User: What is the target, and where does the nanobody sit on it?

Target: MNATFYILYSNDADKYYIGHTTEPIKERLRKHLSNHDGFTAKYKDWTIIYTEEYATKELAYQRERQVKAWKSRKKIARFFFYF

Starting nanobody: QVQLVESGGGLVQAGGSLRLSCAASGIIFSSLFLAWYRQDPGKQRALVARILINGSTRYDDSVKGRFTISRDNAKNTVHLQMNSLKPEDTAVYYCNAIDLKHLAEYWGQGTQVTVSS

Here is the predicted structure of the unmutated complex.
């Protein structure tokens, strides 16, 4: 089963969410928009802005960790999350 | 080899307009996060505007309603339309691209914008 690395963006929050899933991405988005206690539950305008497809869950998770580490290293350089 | 080349800067009177352009070679803009930054003498570069892959835009408060960022994926360019220019808009403007697939950041050489009162 293929896996997807993805990024969501909320204009209302001006925030990004980075994750991976083995589910169809539209179903995963529906779960993010449902009223759960997760990071994304407060805002309802999350949209998919970026995806990468991988052969396995492990590869997609590795990609998620890689991107999160890179983003953390770039926080002083004003990455696309900050003004 | 990736290159970003800005153009469209120059000297303009207050109230005037300029259109900055950034053309890319060696990379395709359609999958990139794109932005314009400015740099004042003695300061760090500051984000002016950015545009996401899905077309979503954000602007620094000082330029909202006056500047518009846009991308033309067919021409592999990003633009900054600068209207109602003020002397405080005087700076060097830089094109910026984030290639998330390859974990890379690219900058152009910068273009001077000078707004006379």
């Amino acid at each position: 089963m293929n896996a997807t690395f993805y990024i969501l963006y909320s204009n209302d929050a001006d925030k990004y969410y980075i994750g991976h899933t083995t589910e169809p991405i539209k179903e995963r988005l529906r779960k993010h928009l449902s009223n759960h206690d997760g990071f994304t539950a407060k805002y309802k305008d999350w949209t998919i802005i970026y995806t990468e497809e991988y052969a396995t869950k492990e590869l997609a998770y590795q990609r998620e960790r890689q991107v999160k580490a890179w983003k953390s290293r770039k926080k002083i350089a004003r990455f696309f999350f900050y003004f | 080899q990736v290159q970003l080349v800005e153009s469209g800067g120059g000297l303009v009177q207050a109230g005037g307009s300029l259109r900055l352009s950034c053309a890319a070679s060696g990379i395709i803009f359609s999958s990139l996060f794109l932005a314009w930054y400015r740099q004042d003498p003695g300061k760090q570069r500051a984000l002016v505007a950015r545009i996401l892959i899905n077309g979503s835009t954000r602007y620094d408060d000082s330029v909202k309603g006056r500047f518009t960022i846009s991308r033309d994926n067919a021409k592999n360019t990003v633009h900054l339309q600068m209207n109602s220019l003020k002397p405080e808009d005087t700076a060097v403007y830089y094109c910026n691209a984030i290639d998330l697939k390859h974990l890379a950041e690219y900058w152009g050489q910068g273009t001077q914008v000078t707004v006379s009162s």

Reply: It is a putative bacterial endonuclease, and the site spans strands and neighbouring helices. Every structure and outcome here is a prediction, with no measurement behind it. Numbering is sequential along each chain, not by an antibody scheme.

User: Does changing the nanobody's serine 31 to aspartate and arginine 58 to glutamine make it stick better?

Reply: No, predicted binding is worse. Arg58 in CDR2 forms a salt bridge with target Asp14 and hydrogen-bonds to the Asn11 backbone. Glutamine bonds to target Tyr9 instead, while Asp31 in CDR1 finds no steady partner. The lost charge may matter, but neither change is isolated.

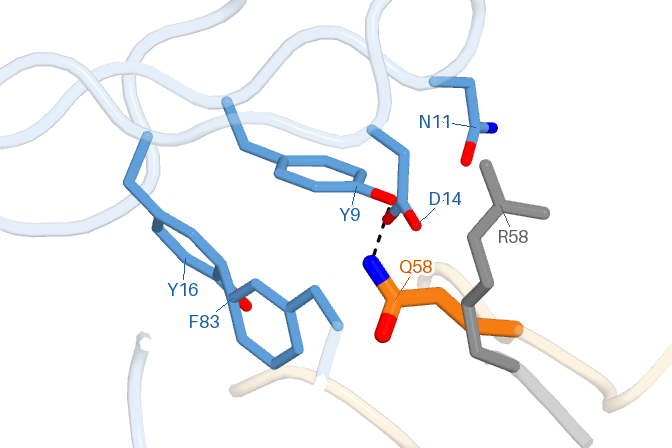
Arginine 58 (gray) to glutamine (orange), with target Tyr9, Asn11 and Asp14 in blue. Only one of the repeated predictions is pictured each time, with dashes for its possible hydrogen bonds; the text follows the consensus of the predictions, so the two can differ.

User: Does tyrosine 59 to phenylalanine tend to improve or spoil binding?

Reply: It seems to do neither in the predictions. This CDR2 tyrosine only grazes target Phe83, so little is lost when phenylalanine makes no lasting contact.

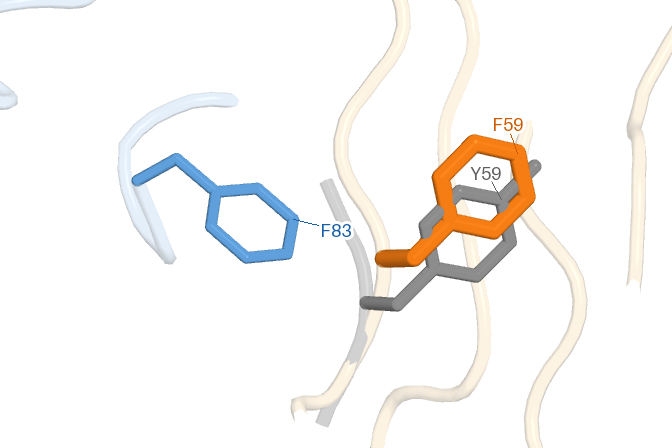
Tyrosine 59 to phenylalanine, beside target Phe83.

User: Is the leucine 100 to arginine candidate worse than the current lead?

Reply: Yes, it is predicted to be far worse. Leu100 in CDR3 lies against target Tyr50 and Trp70. The candidate cannot be placed reliably, perhaps because this greasy patch accommodates charge poorly.

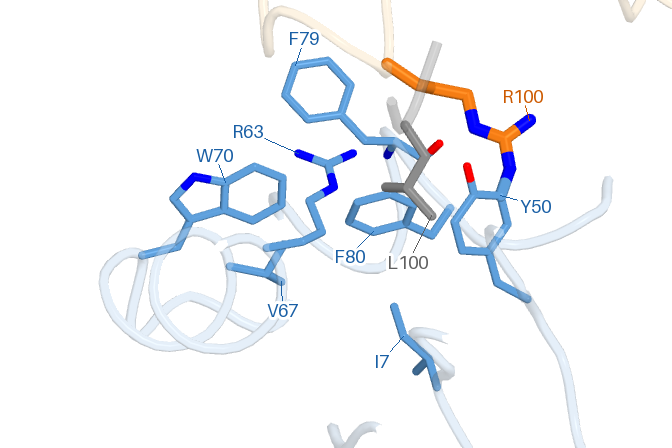
Leucine 100 to arginine, with target Tyr50, Arg63 and Trp70.

User: Does isoleucine 98 to proline strengthen binding?

Reply: No, computed binding stays roughly where it was. This CDR3 position trades target Trp70 and Phe79 for Phe81, plausibly an even hydrophobic exchange.

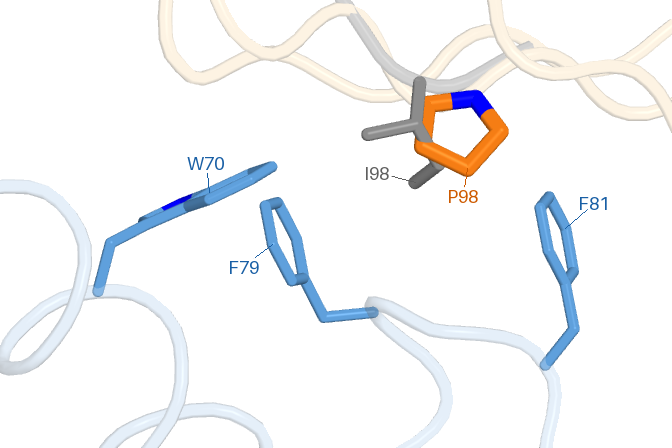
Isoleucine 98 to proline, with target Trp70, Phe79 and Phe81.

User: Does arginine 58 to glutamate help or hurt?

Reply: It badly hurts predicted binding. No dependable binding arrangement emerges, possibly because glutamate repels target Asp14, which arginine attracts.

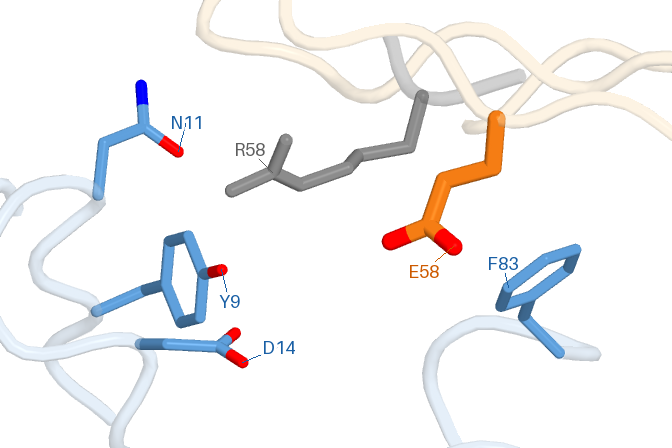
Arginine 58 to glutamate, near target Asn11 and Asp14.

User: Is leucine 103 to aspartate worse than the current lead?

Reply: No, they are predicted to be comparable. This CDR3 position keeps target Trp70 but loses Gln66, and rearranged hydrogen bonds elsewhere may compensate. The starting nanobody remains the current lead.

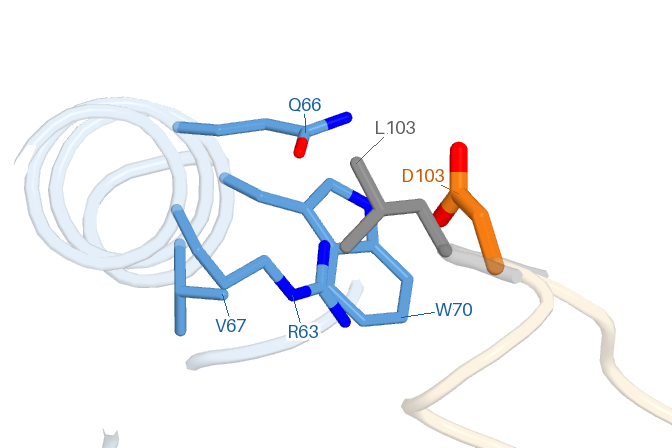
Leucine 103 to aspartate, with target Gln66 and Trp70.

User: Does leucine 100 to isoleucine make the binder stick better?

Reply: Yes, predicted binding improves, and the change is kept. Isoleucine exchanges target Trp70 for Ile7, retaining Tyr50 and a backbone hydrogen bond to Arg63. Binder Asn54 and Lys101 gain hydrogen bonds to target Thr47 and Tyr50, respectively. Branching nearer the backbone may seat the loop better.

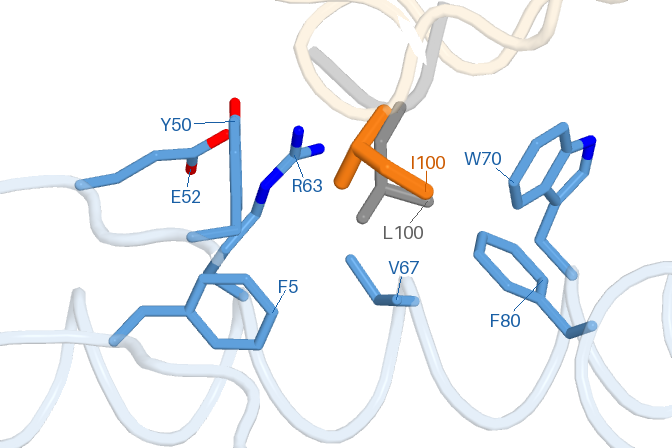
Leucine 100 to isoleucine, with target Tyr50, Arg63 and Trp70.

User: Do leucine 103 to valine and glutamate 105 to phenylalanine improve or spoil binding?

Reply: They severely spoil modelled binding. In CDR3, Leu103 rests on target Gln66 and Trp70, and Glu105 pairs with target Lys75. The candidate's placement is uncertain, and either the shorter side chain or the missing charge could be responsible.

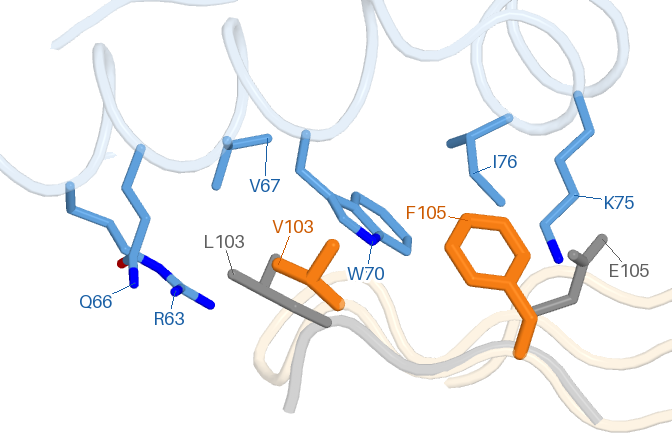
Leucine 103 to valine and glutamate 105 to phenylalanine, overlaid on the earlier pose near target Gln66, Trp70 and Lys75.

User: Is the candidate with serine 31 to proline and serine 56 to threonine worse than the current lead?

Reply: No, it is predicted to be better, and both changes carry forward. Ser56 in CDR2 only skims target Tyr9, whereas threonine, with its extra methyl, packs against it. Pro31, like the serine, has no steady contact here, though it might stiffen CDR1. Their contributions cannot be separated.

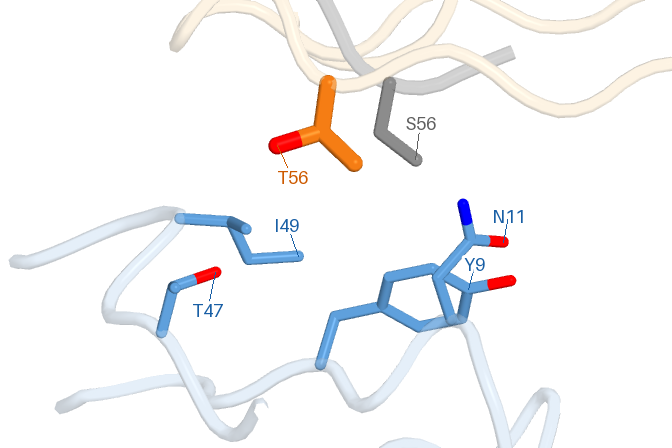
Serine 56 to threonine, near target Tyr9 and Asn11.

User: Does leucine 103 to alanine tighten binding?

Reply: No, predicted binding is far worse. Leucine covers target Gln66, Val67 and Trp70, while alanine keeps only Trp70 and loses the backbone hydrogen bond to it. Since aspartate is tolerated in the starting nanobody, reach may matter more than greasiness.

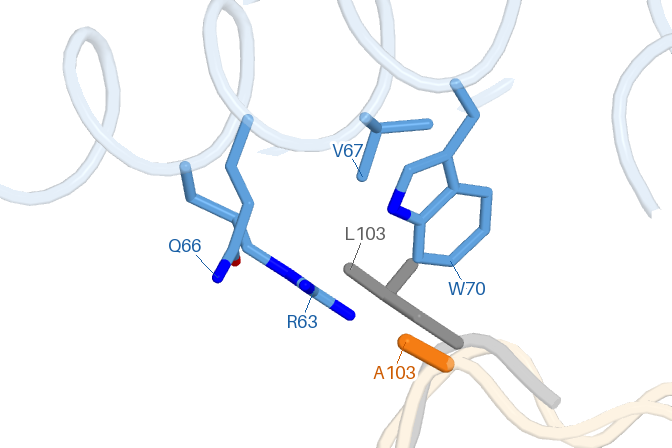
Leucine 103 to alanine, with target Gln66, Val67 and Trp70.

User: Does leucine 52 to phenylalanine tend to improve or spoil binding?

Reply: It improves computed binding, giving a new current lead. This CDR2 position keeps target Tyr9 and Ile49 and adds Tyr16, suggesting that a broad ring suits these aromatic strands.

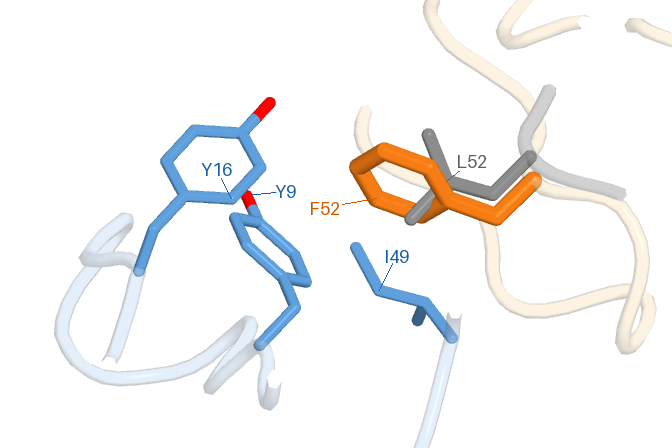
Leucine 52 to phenylalanine, with target Tyr9, Tyr16 and Ile49.

User: Is phenylalanine 52 to glutamine worse than the current lead?

Reply: Yes, it is predicted to be worse. Glutamine still meets both target tyrosines and hydrogen-bonds to Tyr16, but loses Ile49. The polar bond apparently cannot replace hydrophobic packing.

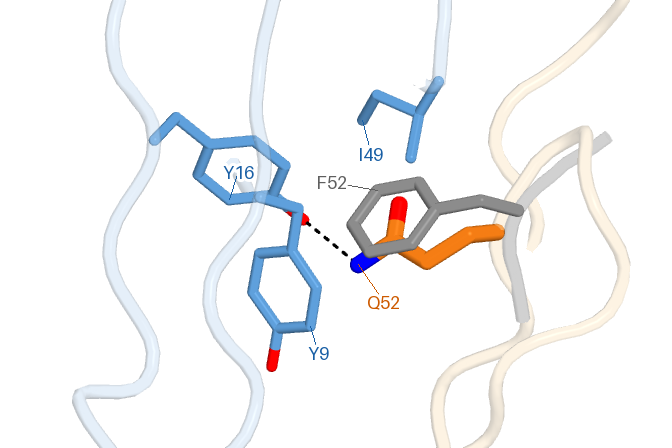
Phenylalanine 52 to glutamine, with target Tyr9, Tyr16 and Ile49.

User: Do arginine 50 to leucine and asparagine 54 to aspartate make it stick better?

Reply: No, expected binding is far worse. In CDR2, Arg50 pairs with target Asp14 and hydrogen-bonds to Tyr16, while Asn54 bonds to target Thr47 and the Ile48 backbone. Leu50 meets target Phe79 instead, Asp54 disengages, and the nanobody shifts. Either loss could contribute.

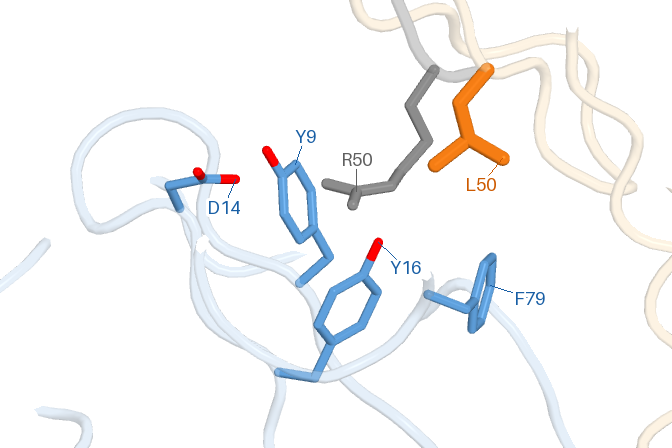
Arginine 50 to leucine, with target Asp14, Tyr16 and Phe79.

User: Do isoleucine 53 to valine and isoleucine 100 to leucine help or hurt?

Reply: They hurt predicted binding. Position 53 in CDR2 hardly reaches the target either way. Leu100 adds target Val67 and Trp70, while binder Arg58 stops packing against target Asn11. These contacts do not clearly explain the decline.

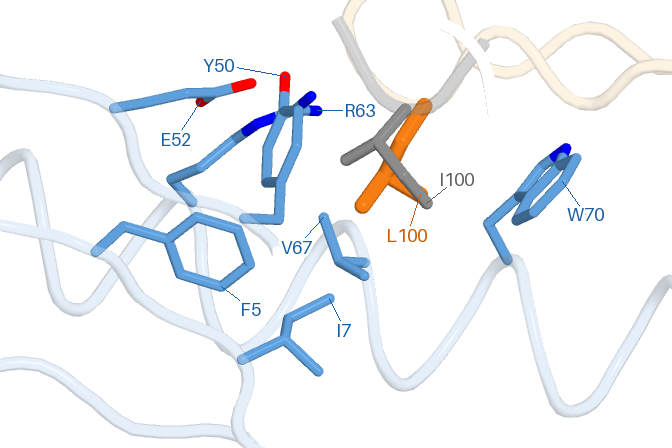
Isoleucine 100 to leucine, with target Ile7, Tyr50, Val67 and Trp70.

User: Is asparagine 54 to glycine worse than the current lead?

Reply: Yes, modelled binding is worse. Asparagine hydrogen-bonds to target Thr47 and the Ile48 backbone and leans on Ile49. Glycine has no side chain to do this, which probably explains the loss.

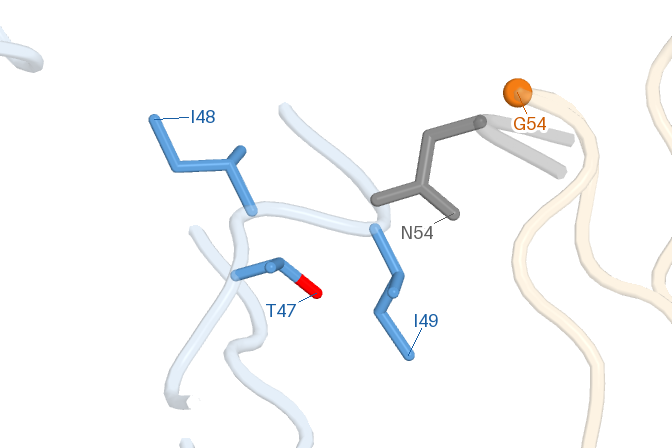
Asparagine 54 to glycine, beside target Thr47, Ile48 and Ile49.

User: Do isoleucine 53 to threonine and threonine 56 to serine strengthen binding?

Reply: No, predicted binding is about the same, and the current lead stays. Thr53 gains a hydrogen bond to the target's Ile49 backbone, while Ser56 gives up target Tyr9. The effects may cancel.

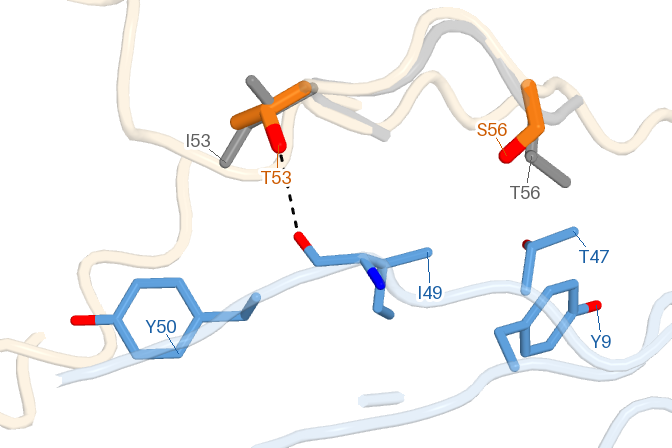
Isoleucine 53 to threonine and threonine 56 to serine, near target Tyr9 and Ile49.

User: Do phenylalanine 33 to glutamate and leucine 103 to isoleucine improve or spoil binding?

Reply: They are predicted to spoil it greatly. Phe33 in CDR1 covers target Ile49 and Tyr50, whereas glutamate hydrogen-bonds to Tyr16. Ile103 stays on the target helix but loses the backbone bond to Trp70. The cost could come from either change.

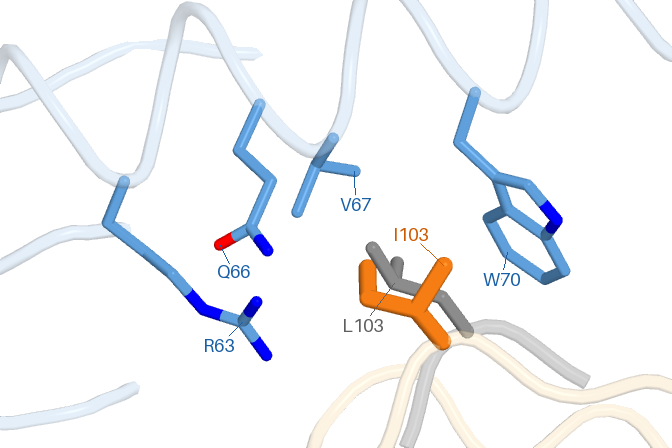
Leucine 103 to isoleucine, with target Arg63, Gln66, Val67 and Trp70.

User: Is the candidate with phenylalanine 52 to leucine and isoleucine 100 to phenylalanine worse than the current lead?

Reply: Yes, far worse by prediction. Leu52 loses target Tyr16, undoing an earlier gain. Phe100 adds target Val67 and Trp70, but binder Phe33 and Asn54 lose contacts, so its bulk may disturb the fit.

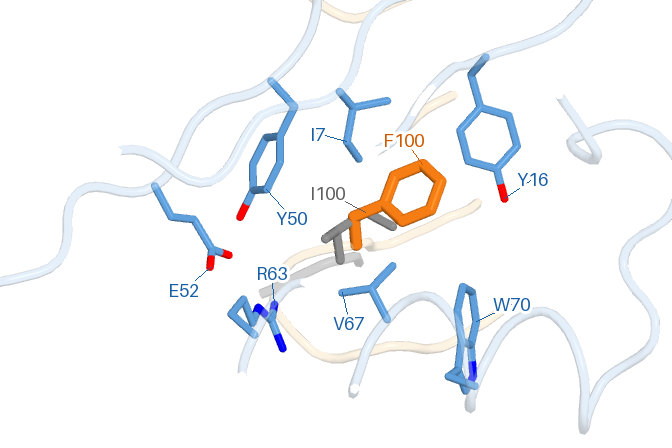
Isoleucine 100 to phenylalanine, with target Ile7, Tyr50, Val67 and Trp70.

User: Does isoleucine 100 to leucine alone make it stick better?

Reply: No, it makes predicted binding worse. Leucine again adds target Val67 and Trp70, but binder Asn54 and Lys101 lose their hydrogen bonds to target Thr47 and Tyr50. This mirrors the opposite change, suggesting that shape matters more here than touching extra residues.

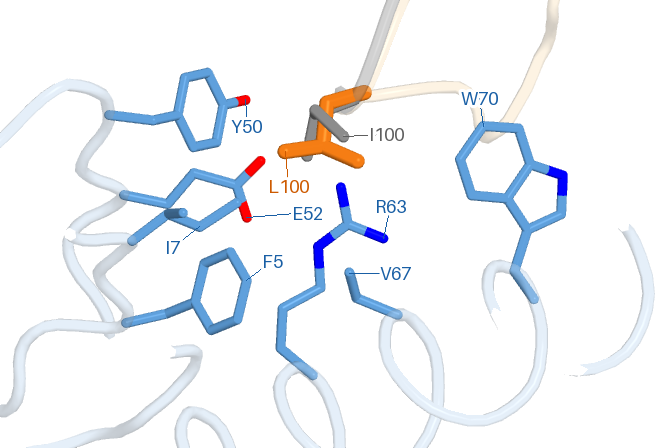
Isoleucine 100 to leucine, with target Tyr50, Arg63, Val67 and Trp70.

User: Which design comes out best?

Reply: The one combining serine 31 to proline, leucine 52 to phenylalanine, serine 56 to threonine and leucine 100 to isoleucine. It is predicted to bind far better than the start, with a confidently modelled interface.

Final nanobody: QVQLVESGGGLVQAGGSLRLSCAASGIIFSPLFLAWYRQDPGKQRALVARIFINGTTRYDDSVKGRFTISRDNAKNTVHLQMNSLKPEDTAVYYCNAIDIKHLAEYWGQGTQVTVSS

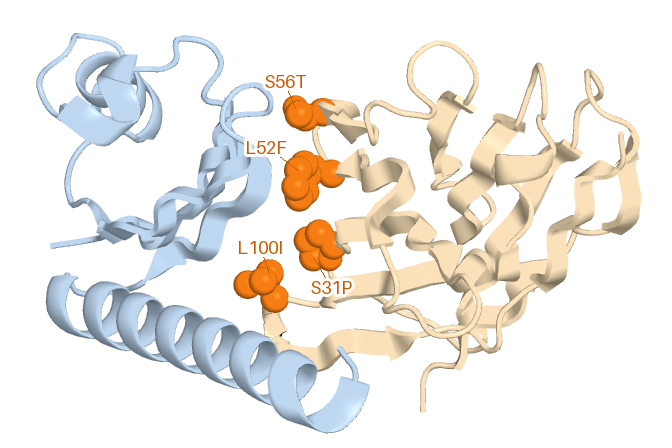
The final complex, with the target pale blue, the binder pale orange and the changed side chains as orange spheres.

User: What does this target want from a binder?

Reply: Along the strands, the predictions favor an aromatic ring at binder position 52 against target Tyr9, Tyr16 and Ile49, and a hydrogen-bonding asparagine at 54. They also favor arginine at binder position 58, facing target Asp14. Toward the helices, they favor isoleucine at 100, with its backbone bonded to target Arg63, and leucine's reach at 103, across target Gln66, Val67 and Trp70.

Binder Pro31, Phe33, Arg50, Thr56 and Glu105 look worth keeping, though that evidence comes from paired changes. The predictions argue against an acid at binder position 58, glutamine at 52, arginine or leucine at 100, and very small residues at 54 or 103.